# A nanobody against antibiotic biosynthesis monooxygenase

The target is antibiotic biosynthesis monooxygenase from Alphaproteobacteria.

Target sequence: MSGFVIIVDFRLKEGALAAFRPMIDANATASVRDEPGCRRFDVVEPEEEPGRILIYEIYDDAAAFEYHCRTPHFLNFDAQSAPLLNEKKIIRAALVCEGSS

Starting nanobody, numbered sequentially along the chain: QVQLVESGGGLVQAGGSLRLSCTASGRTLSDYNVAWFRQAPGKEREFLATVYAENGITYYMDSVKGRFTISRDKGKNTVYLQMDSLKPEDTAVYYCTARGSIFSVTLYWGQGTQVTVSS

A model of the two together, with the target as the first chain:
Amino acid sequence: MSGFVIIVDFRLKEGALAAFRPMIDANATASVRDEPGCRRFDVVEPEEEPGRILIYEIYDDAAAFEYHCRTPHFLNFDAQSAPLLNEKKIIRAALVCEGSS
Amino acid sequence: QVQLVESGGGLVQAGGSLRLSCTASGRTLSDYNVAWFRQAPGKEREFLATVYAENGITYYMDSVKGRFTISRDKGKNTVYLQMDSLKPEDTAVYYCTARGSIFSVTLYWGQGTQVTVSS
């Protein structure tokens, strides 16, 4: 079964990383734990790019992502983090090959 | 291009109530996700409650859930924060914010309104 991929590129305001990480980490954990349609939610820090966070998310389909956007853990993250952001870029994609065993 | 004005703040005794209003000029506020934040002296800014434009979903932080109610009056282009059972620790400057979507980083802020809860 193919998946629906969301990639998010956050660029944070100066000094915001320490506040942002607990927020996004909690959203990531709750998404995988509580959403049947969330297969993966990784929080990634690029090397030597302070204040940048990348998110790699896999859902069953676009409807599962829409469900994610209405969950309490997403709403909490979205509202709290909004003042901390300089940029937010979102890519929606199909999972065409998963390099697993 | 959205200018927000908060009103309704003031001095109130513990256990009392206040209703804050957030109004907009220049644009229709009903098209925006609206959130209330507060900042007490010497403390970090704190998110309290939000109402989303698309579906009307509300969300509250645990610290205010059951005591505060956010609501929208589309006819008056206004969002309210009803604050009941106020405590001295609710003393802060309260800010209304507006954002066009969950994908937007542009966050409009009001100037804030002072709420002081005496013991």

Every structure and effect on binding below is a computed prediction, presumably a reasonable guess, and none has been measured.

## CDR2 and CDR3 against the helices and strand

Q: With the starting nanobody as the reference, what does Y52W/I102T do in CDR2 and CDR3?

A: The pair is predicted to be strongly deleterious, and the design has no reliable placement on the target. In the reference, Tyr52 rests against target Leu75 and hydrogen bonds to Asp78. Ile102 contacts target Cys69, Phe74 and Asp78, with a backbone hydrogen bond to Lys88. Tryptophan adds bulk and threonine removes nonpolar surface, so either swap could be responsible.

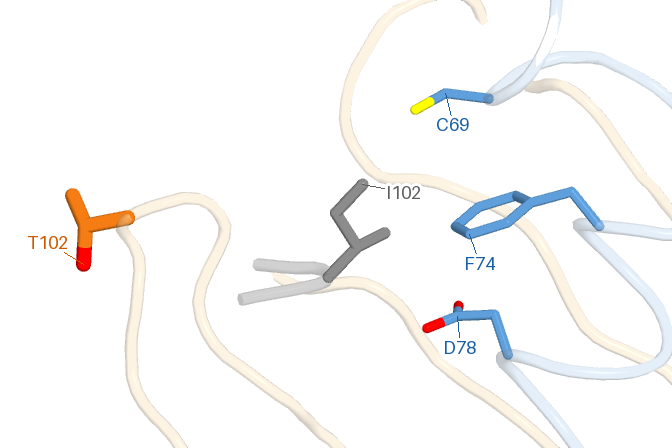
I102T laid onto the reference pose near target Cys69, Phe74 and Asp78, with the old side chain gray, the new one orange and the target's residues blue. Dashes in these pictures mark polar contacts in a single prediction; the description keeps to bonds found in a majority of the models.

Q: How does Y59R/I102P, in the same two loops, compare with the reference?

A: It underperforms badly in silico, and its binding mode is uncertain. Tyr59 lies against target Pro72, Leu75 and Asn76, hydrogen bonding to the last. Arginine replaces that flat ring with a flexible, charged chain. Proline at 102 restricts the loop and has no backbone NH, which might disturb the pairing with target Lys88. The two effects cannot be separated.

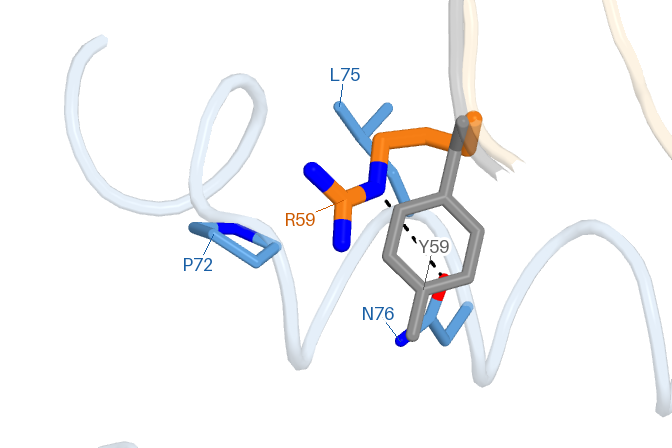
Y59R with target Pro72, Leu75 and Asn76.

Q: What follows from Y52V in CDR2 together with V105D in CDR3?

A: Y52V/V105D is predicted to be highly deleterious, leaving no trustworthy complex. Valine at 52 cannot reproduce the hydrogen bond to target Asp78. Val105 normally sits along target Leu85, Asn86, Glu87 and Lys88, where a loop runs into a strand, and aspartate there might be costly to bury or be repelled by Glu87. Neither swap can be singled out.

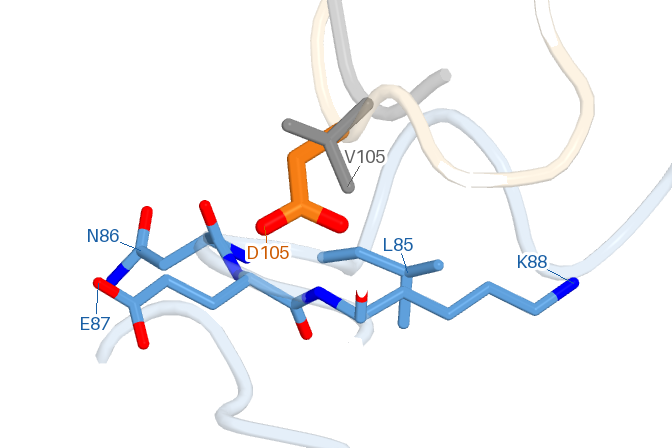
V105D laid onto the reference pose beside target Leu85, Asn86, Glu87 and Lys88.

Q: What happens with Y52F alone in CDR2?

A: The design falls far below the reference in silico and cannot be docked with confidence. Phenylalanine keeps the ring that meets target Leu75 but lacks the hydroxyl that bonds to Asp78. A reasonable inference is that a wholly nonpolar side chain is a poor neighbour for this acidic spot.

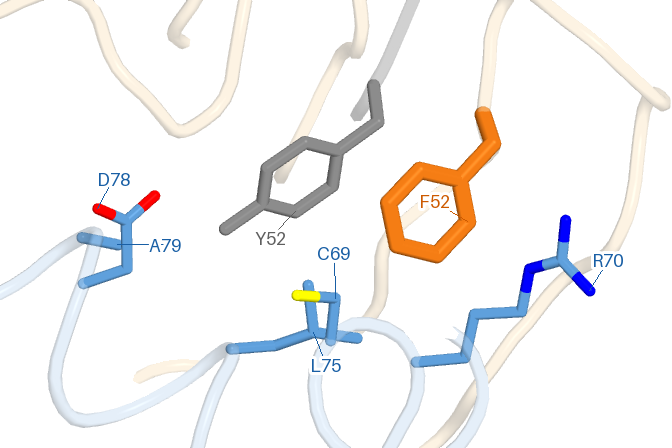
Y52F with nearby target residues, including Leu75, Asp78 and Ala79.

Q: How does R99F in CDR3 fare?

A: A large deleterious effect is predicted, with no dependable pose. Arg99 forms a salt bridge with target Asp78 and touches Ala82. Phenylalanine could offer nonpolar contact but cannot pair with a carboxylate, so the lost charge partner is a likely cause.

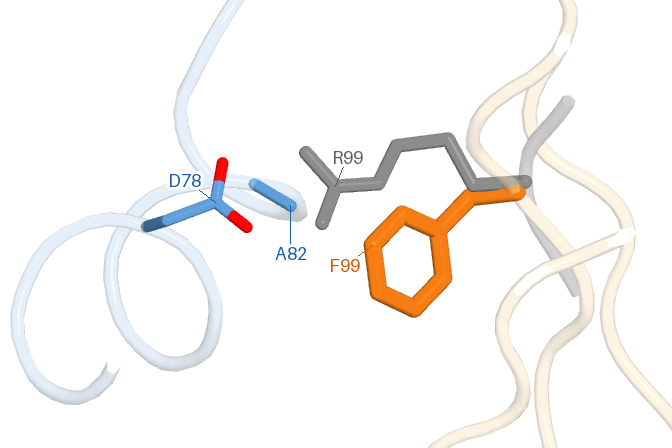
R99F laid onto the reference pose near target Asp78 and Ala82.

## The CDR3 flank and CDR1

Q: What is the effect of L107M, toward the end of CDR3?

A: It is predicted to be neutral, and the reference stays. Met107 covers target Ala82 and Pro83 just as Leu107 does. This small nonpolar patch appears to accept either hydrophobic side chain.

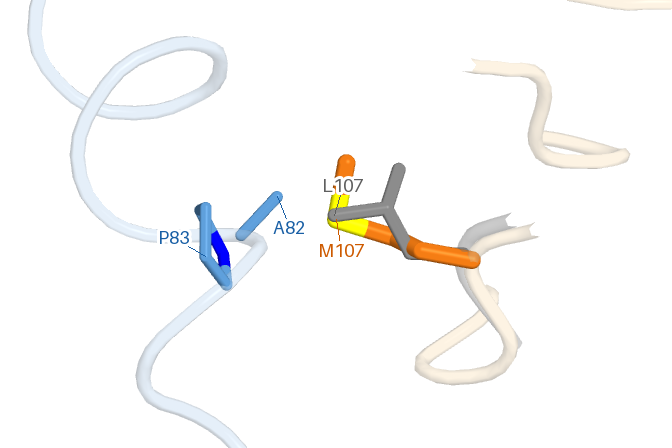
L107M with target Ala82 and Pro83.

Q: And V105K, nearby in CDR3?

A: This design underperforms severely in silico, without a credible binding geometry. The compact valine against target Leu85 through Lys88 becomes a long, charged lysine, which might pair with Glu87 but also approaches Lys88. The result suggests that this site favors a small, uncharged side chain.

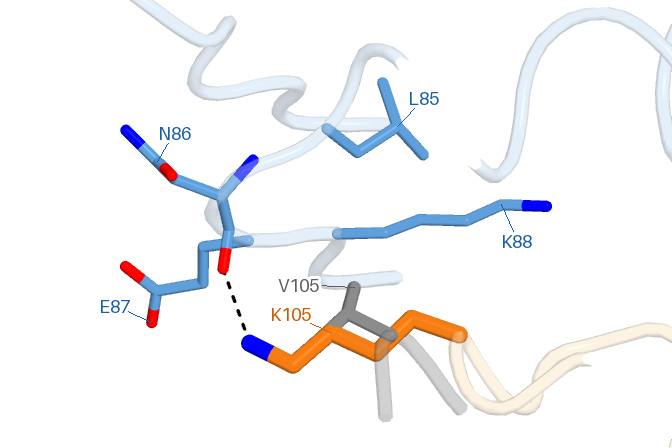
V105K with target Leu85, Asn86, Glu87 and Lys88.

Q: What does T28A do in CDR1?

A: The predicted effect is neutral, so the swap is not kept. Neither Thr28 nor Ala28 makes lasting contact with the target, which presumably leaves little to gain or lose.

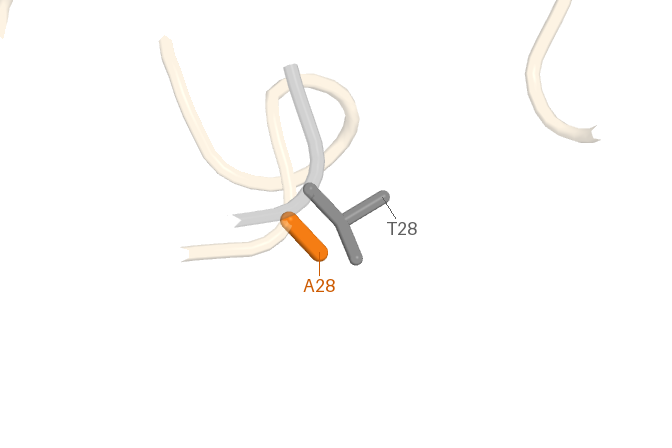
T28A, with no target residue close enough to draw.

## The loops around target Asp78 and Ile90

Q: How does Y52N in CDR2 compare with the reference?

A: It outperforms the reference in silico and takes its place. Asn52 has no steady contact here, giving up tyrosine's hold on target Leu75 and Asp78. Meanwhile, binder Ile57 reaches target Leu75, binder Arg99 gains a hydrogen bond to the Asp78 backbone, and framework Met61 leaves target Gln80.

The tyrosine hydrogen bond is therefore dispensable. A small polar residue may let its neighbours settle closer without placing a nonpolar group beside Asp78, as phenylalanine would.

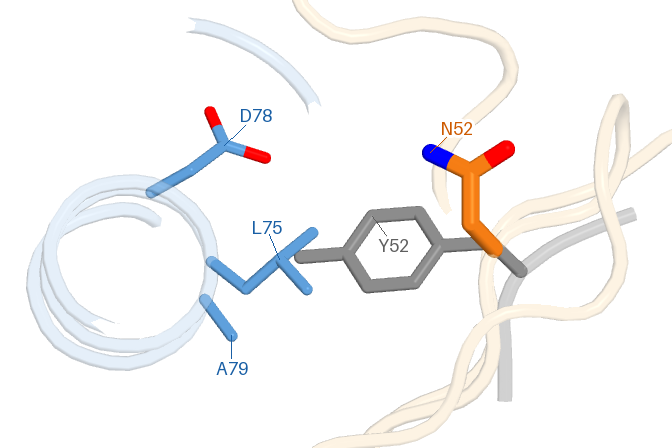
Y52N with target Leu75, Asp78 and Ala79.

Q: With Asn52 in place, what does G56D do in CDR2?

A: It performs about as well as the reference in silico and is not carried forward. Neither glycine nor aspartate engages the target steadily, so the added charge seems to find no partner.

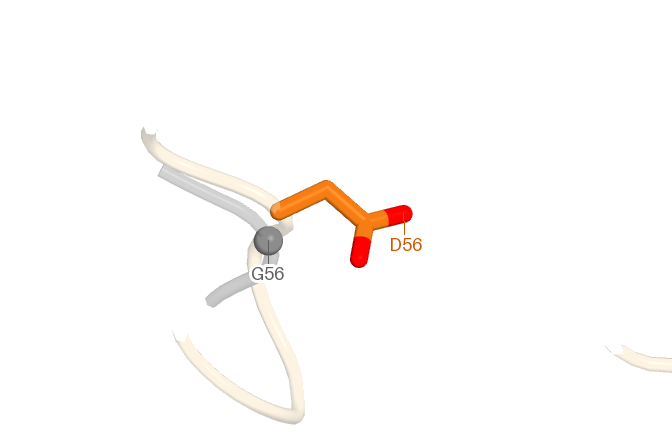
G56D, with no target residue near enough to be shown.

Q: What comes of F103Y in CDR3?

A: The swap is predicted to be beneficial and joins Y52N in the reference. Tyr103 keeps the ring contact with target Ile90 and adds a hydrogen bond to Arg92, further along the strand, while binder Ile102 loses touch with target Asp78. The gain probably comes from the hydroxyl, which reaches a polar partner without sacrificing the nonpolar contact.

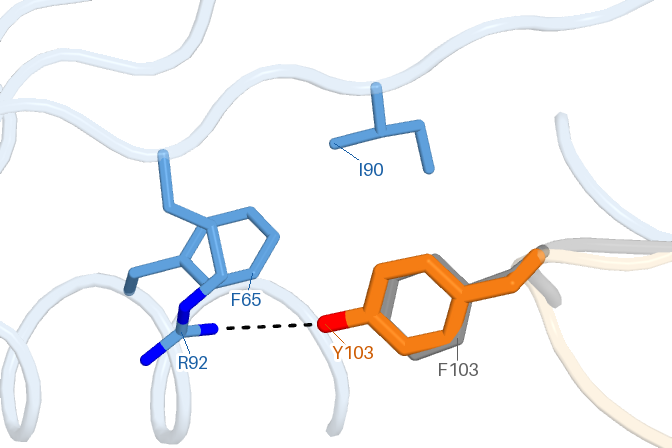
F103Y with target Phe65, Ile90 and Arg92.

Q: How does N33T in CDR1 turn out?

A: The prediction is neutral, leaving the reference unchanged. Asn33 only grazes target Asp78, and Thr33 makes no stable contact. Binder Ile102 gains target Phe65, while binder Arg99 loses its contact with Ala82 and its bond to the Asp78 backbone but keeps the salt bridge. These shifts may roughly cancel.

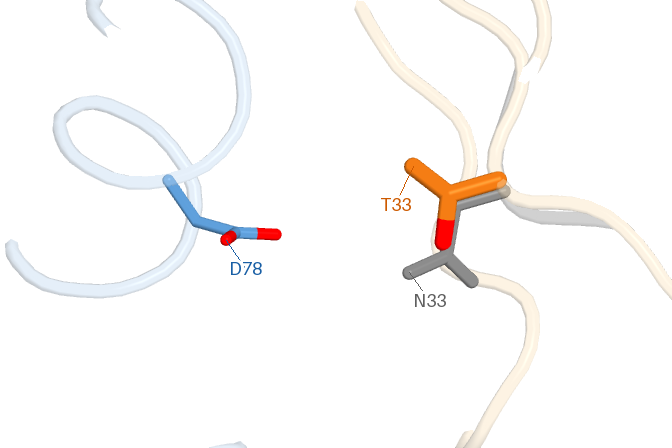
N33T with target Asp78.

## The helical surface from target Arg70 to Pro83

Q: What does Y59F/L107T do across CDR2 and CDR3?

A: The combination is predicted to be strongly deleterious. Phe59 retains target Pro72 and Asn76 but loses Leu75. Thr107 scarcely reaches target Ala82 and leaves Pro83, as does framework Trp109. Binder Ile57 shifts from target Arg70 to Pro72, binder Ile102 gains Phe65 and Ile90, and binder Arg99 loses its bond to the Asp78 backbone. Uncovering Pro83 with a shorter, more polar residue is a plausible cause, though this design alone cannot show it.

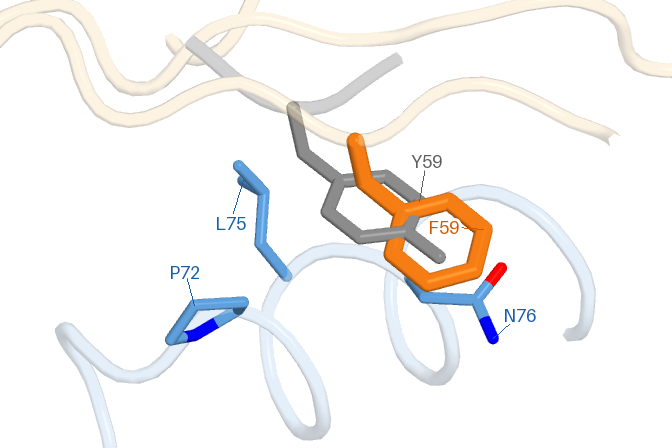
Y59F with target Pro72, Leu75 and Asn76.

Q: What about N52M/I57W, both in CDR2?

A: In silico, the design underperforms by a wide margin. Met52 touches target Leu75, as Asn52 does in the current reference. Trp57 keeps target Arg70 but loses isoleucine's contact with Leu75. That small change hardly explains so large a drop; added bulk or lost polarity at 52 may contribute.

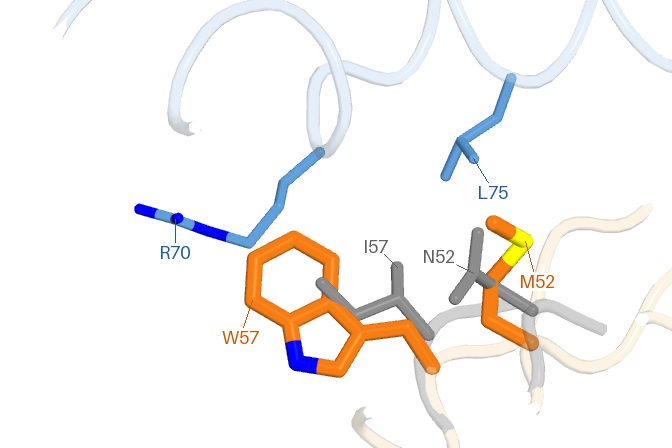
I57W and N52M with target Arg70 and Leu75.

Q: How does N55E/I57L, also in CDR2, fare?

A: This pair outperforms the reference in silico, and both swaps are carried forward. Asn55 already touches target Arg70, and Glu55 adds a salt bridge to it. Leu57 stays against Arg70 but leaves target Leu75, as does binder Tyr59. The new charge pair is an appealing explanation, although neither swap is tested alone.

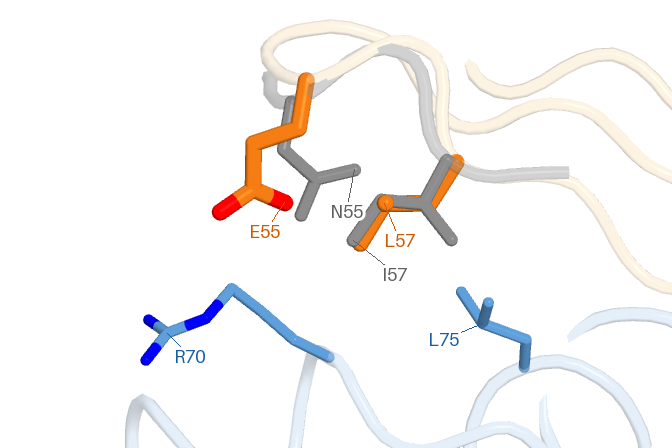
I57L and N55E with target Arg70 and Leu75.

Q: What does Y59F do by itself in CDR2 of this reference?

A: It is predicted to be neutral, and Tyr59 stays. Phe59 keeps target Pro72 and Asn76 and regains Leu75, so the hydroxyl appears unnecessary here. This points toward L107T as the trouble in Y59F/L107T, with the caution that the neighbouring residues now differ.

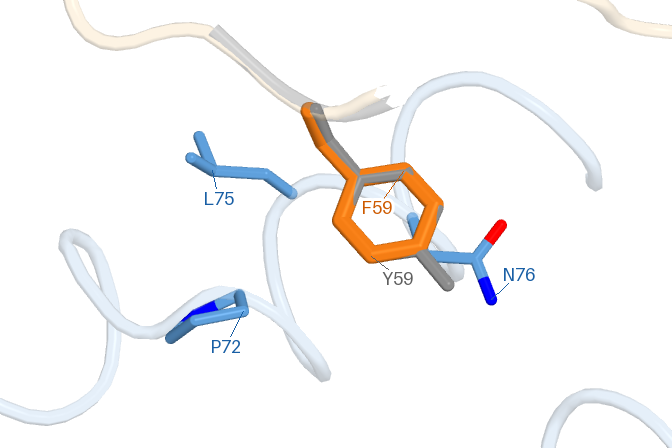
Y59F with target Pro72, Leu75 and Asn76.

Q: What is the effect of R99L in CDR3?

A: The swap is predicted to be highly deleterious. Arg99 holds target Asp78 through a salt bridge and a hydrogen bond to its backbone, and touches Ala82, whereas Leu99 meets only Ala79. Binder Ile102 gains target Phe65, and binder Asn52 loses Leu75. As with R99F, the missing charge pair is the likely cost, apparently outweighing any relief from removing a positive charge near target Lys88.

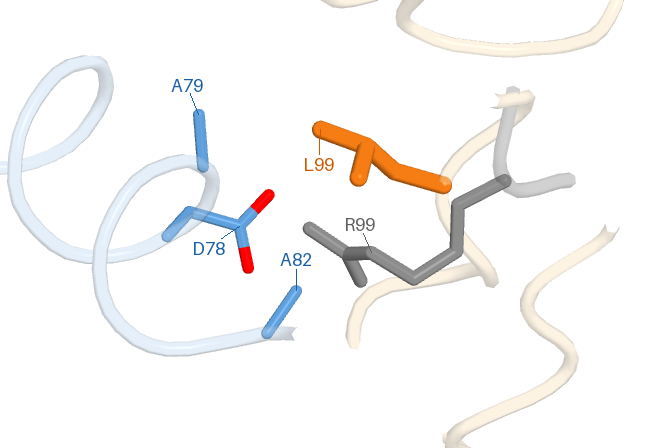
R99L with target Asp78, Ala79 and Ala82.

## What this target wants from a binder

The best design carries Y52N/N55E/I57L/F103Y. It far outperforms the starting nanobody in silico, and its interface is predicted with confidence.

Final sequence: QVQLVESGGGLVQAGGSLRLSCTASGRTLSDYNVAWFRQAPGKEREFLATVNAEEGLTYYMDSVKGRFTISRDKGKNTVYLQMDSLKPEDTAVYYCTARGSIYSVTLYWGQGTQVTVSS

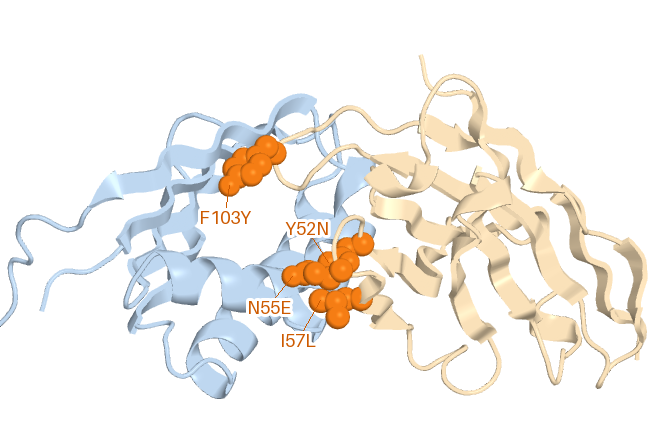
The final complex, with the target pale blue, the binder pale orange and the side chains that differ from the start as orange spheres.

On the target's helices, the predictions favor binder Arg99 paired with Asp78 and a small polar residue at binder position 52, beside Leu75. They also favor Glu55 and Leu57 together against target Arg70, and an aromatic ring at 59 over target Pro72 and Asn76. Leucine or methionine at 107 suits target Ala82 and Pro83. Framework Phe37, Arg45 and Trp109 also surround Pro83, while binder Phe47 and Thr50 meet the helix around target Ala79.

Along the target's strand, the predictions favor a compact, uncharged Val105 and a Tyr103 that both covers target Ile90 and bonds to Arg92. Binder Ile102 touches target Phe74 and pairs through its backbone with Lys88; it is only replaced in double swaps, so its own requirements remain uncertain.

The predictions argue against nonpolar replacements for Arg99, phenylalanine at 52 and lysine at 105. Less certainly, since these swaps come in pairs, they disfavor other nonpolar residues at 52, tryptophan at 57, arginine at 59, threonine or proline at 102, aspartate at 105 and threonine at 107. The swaps tried at 28, 33 and 56 make little predicted difference.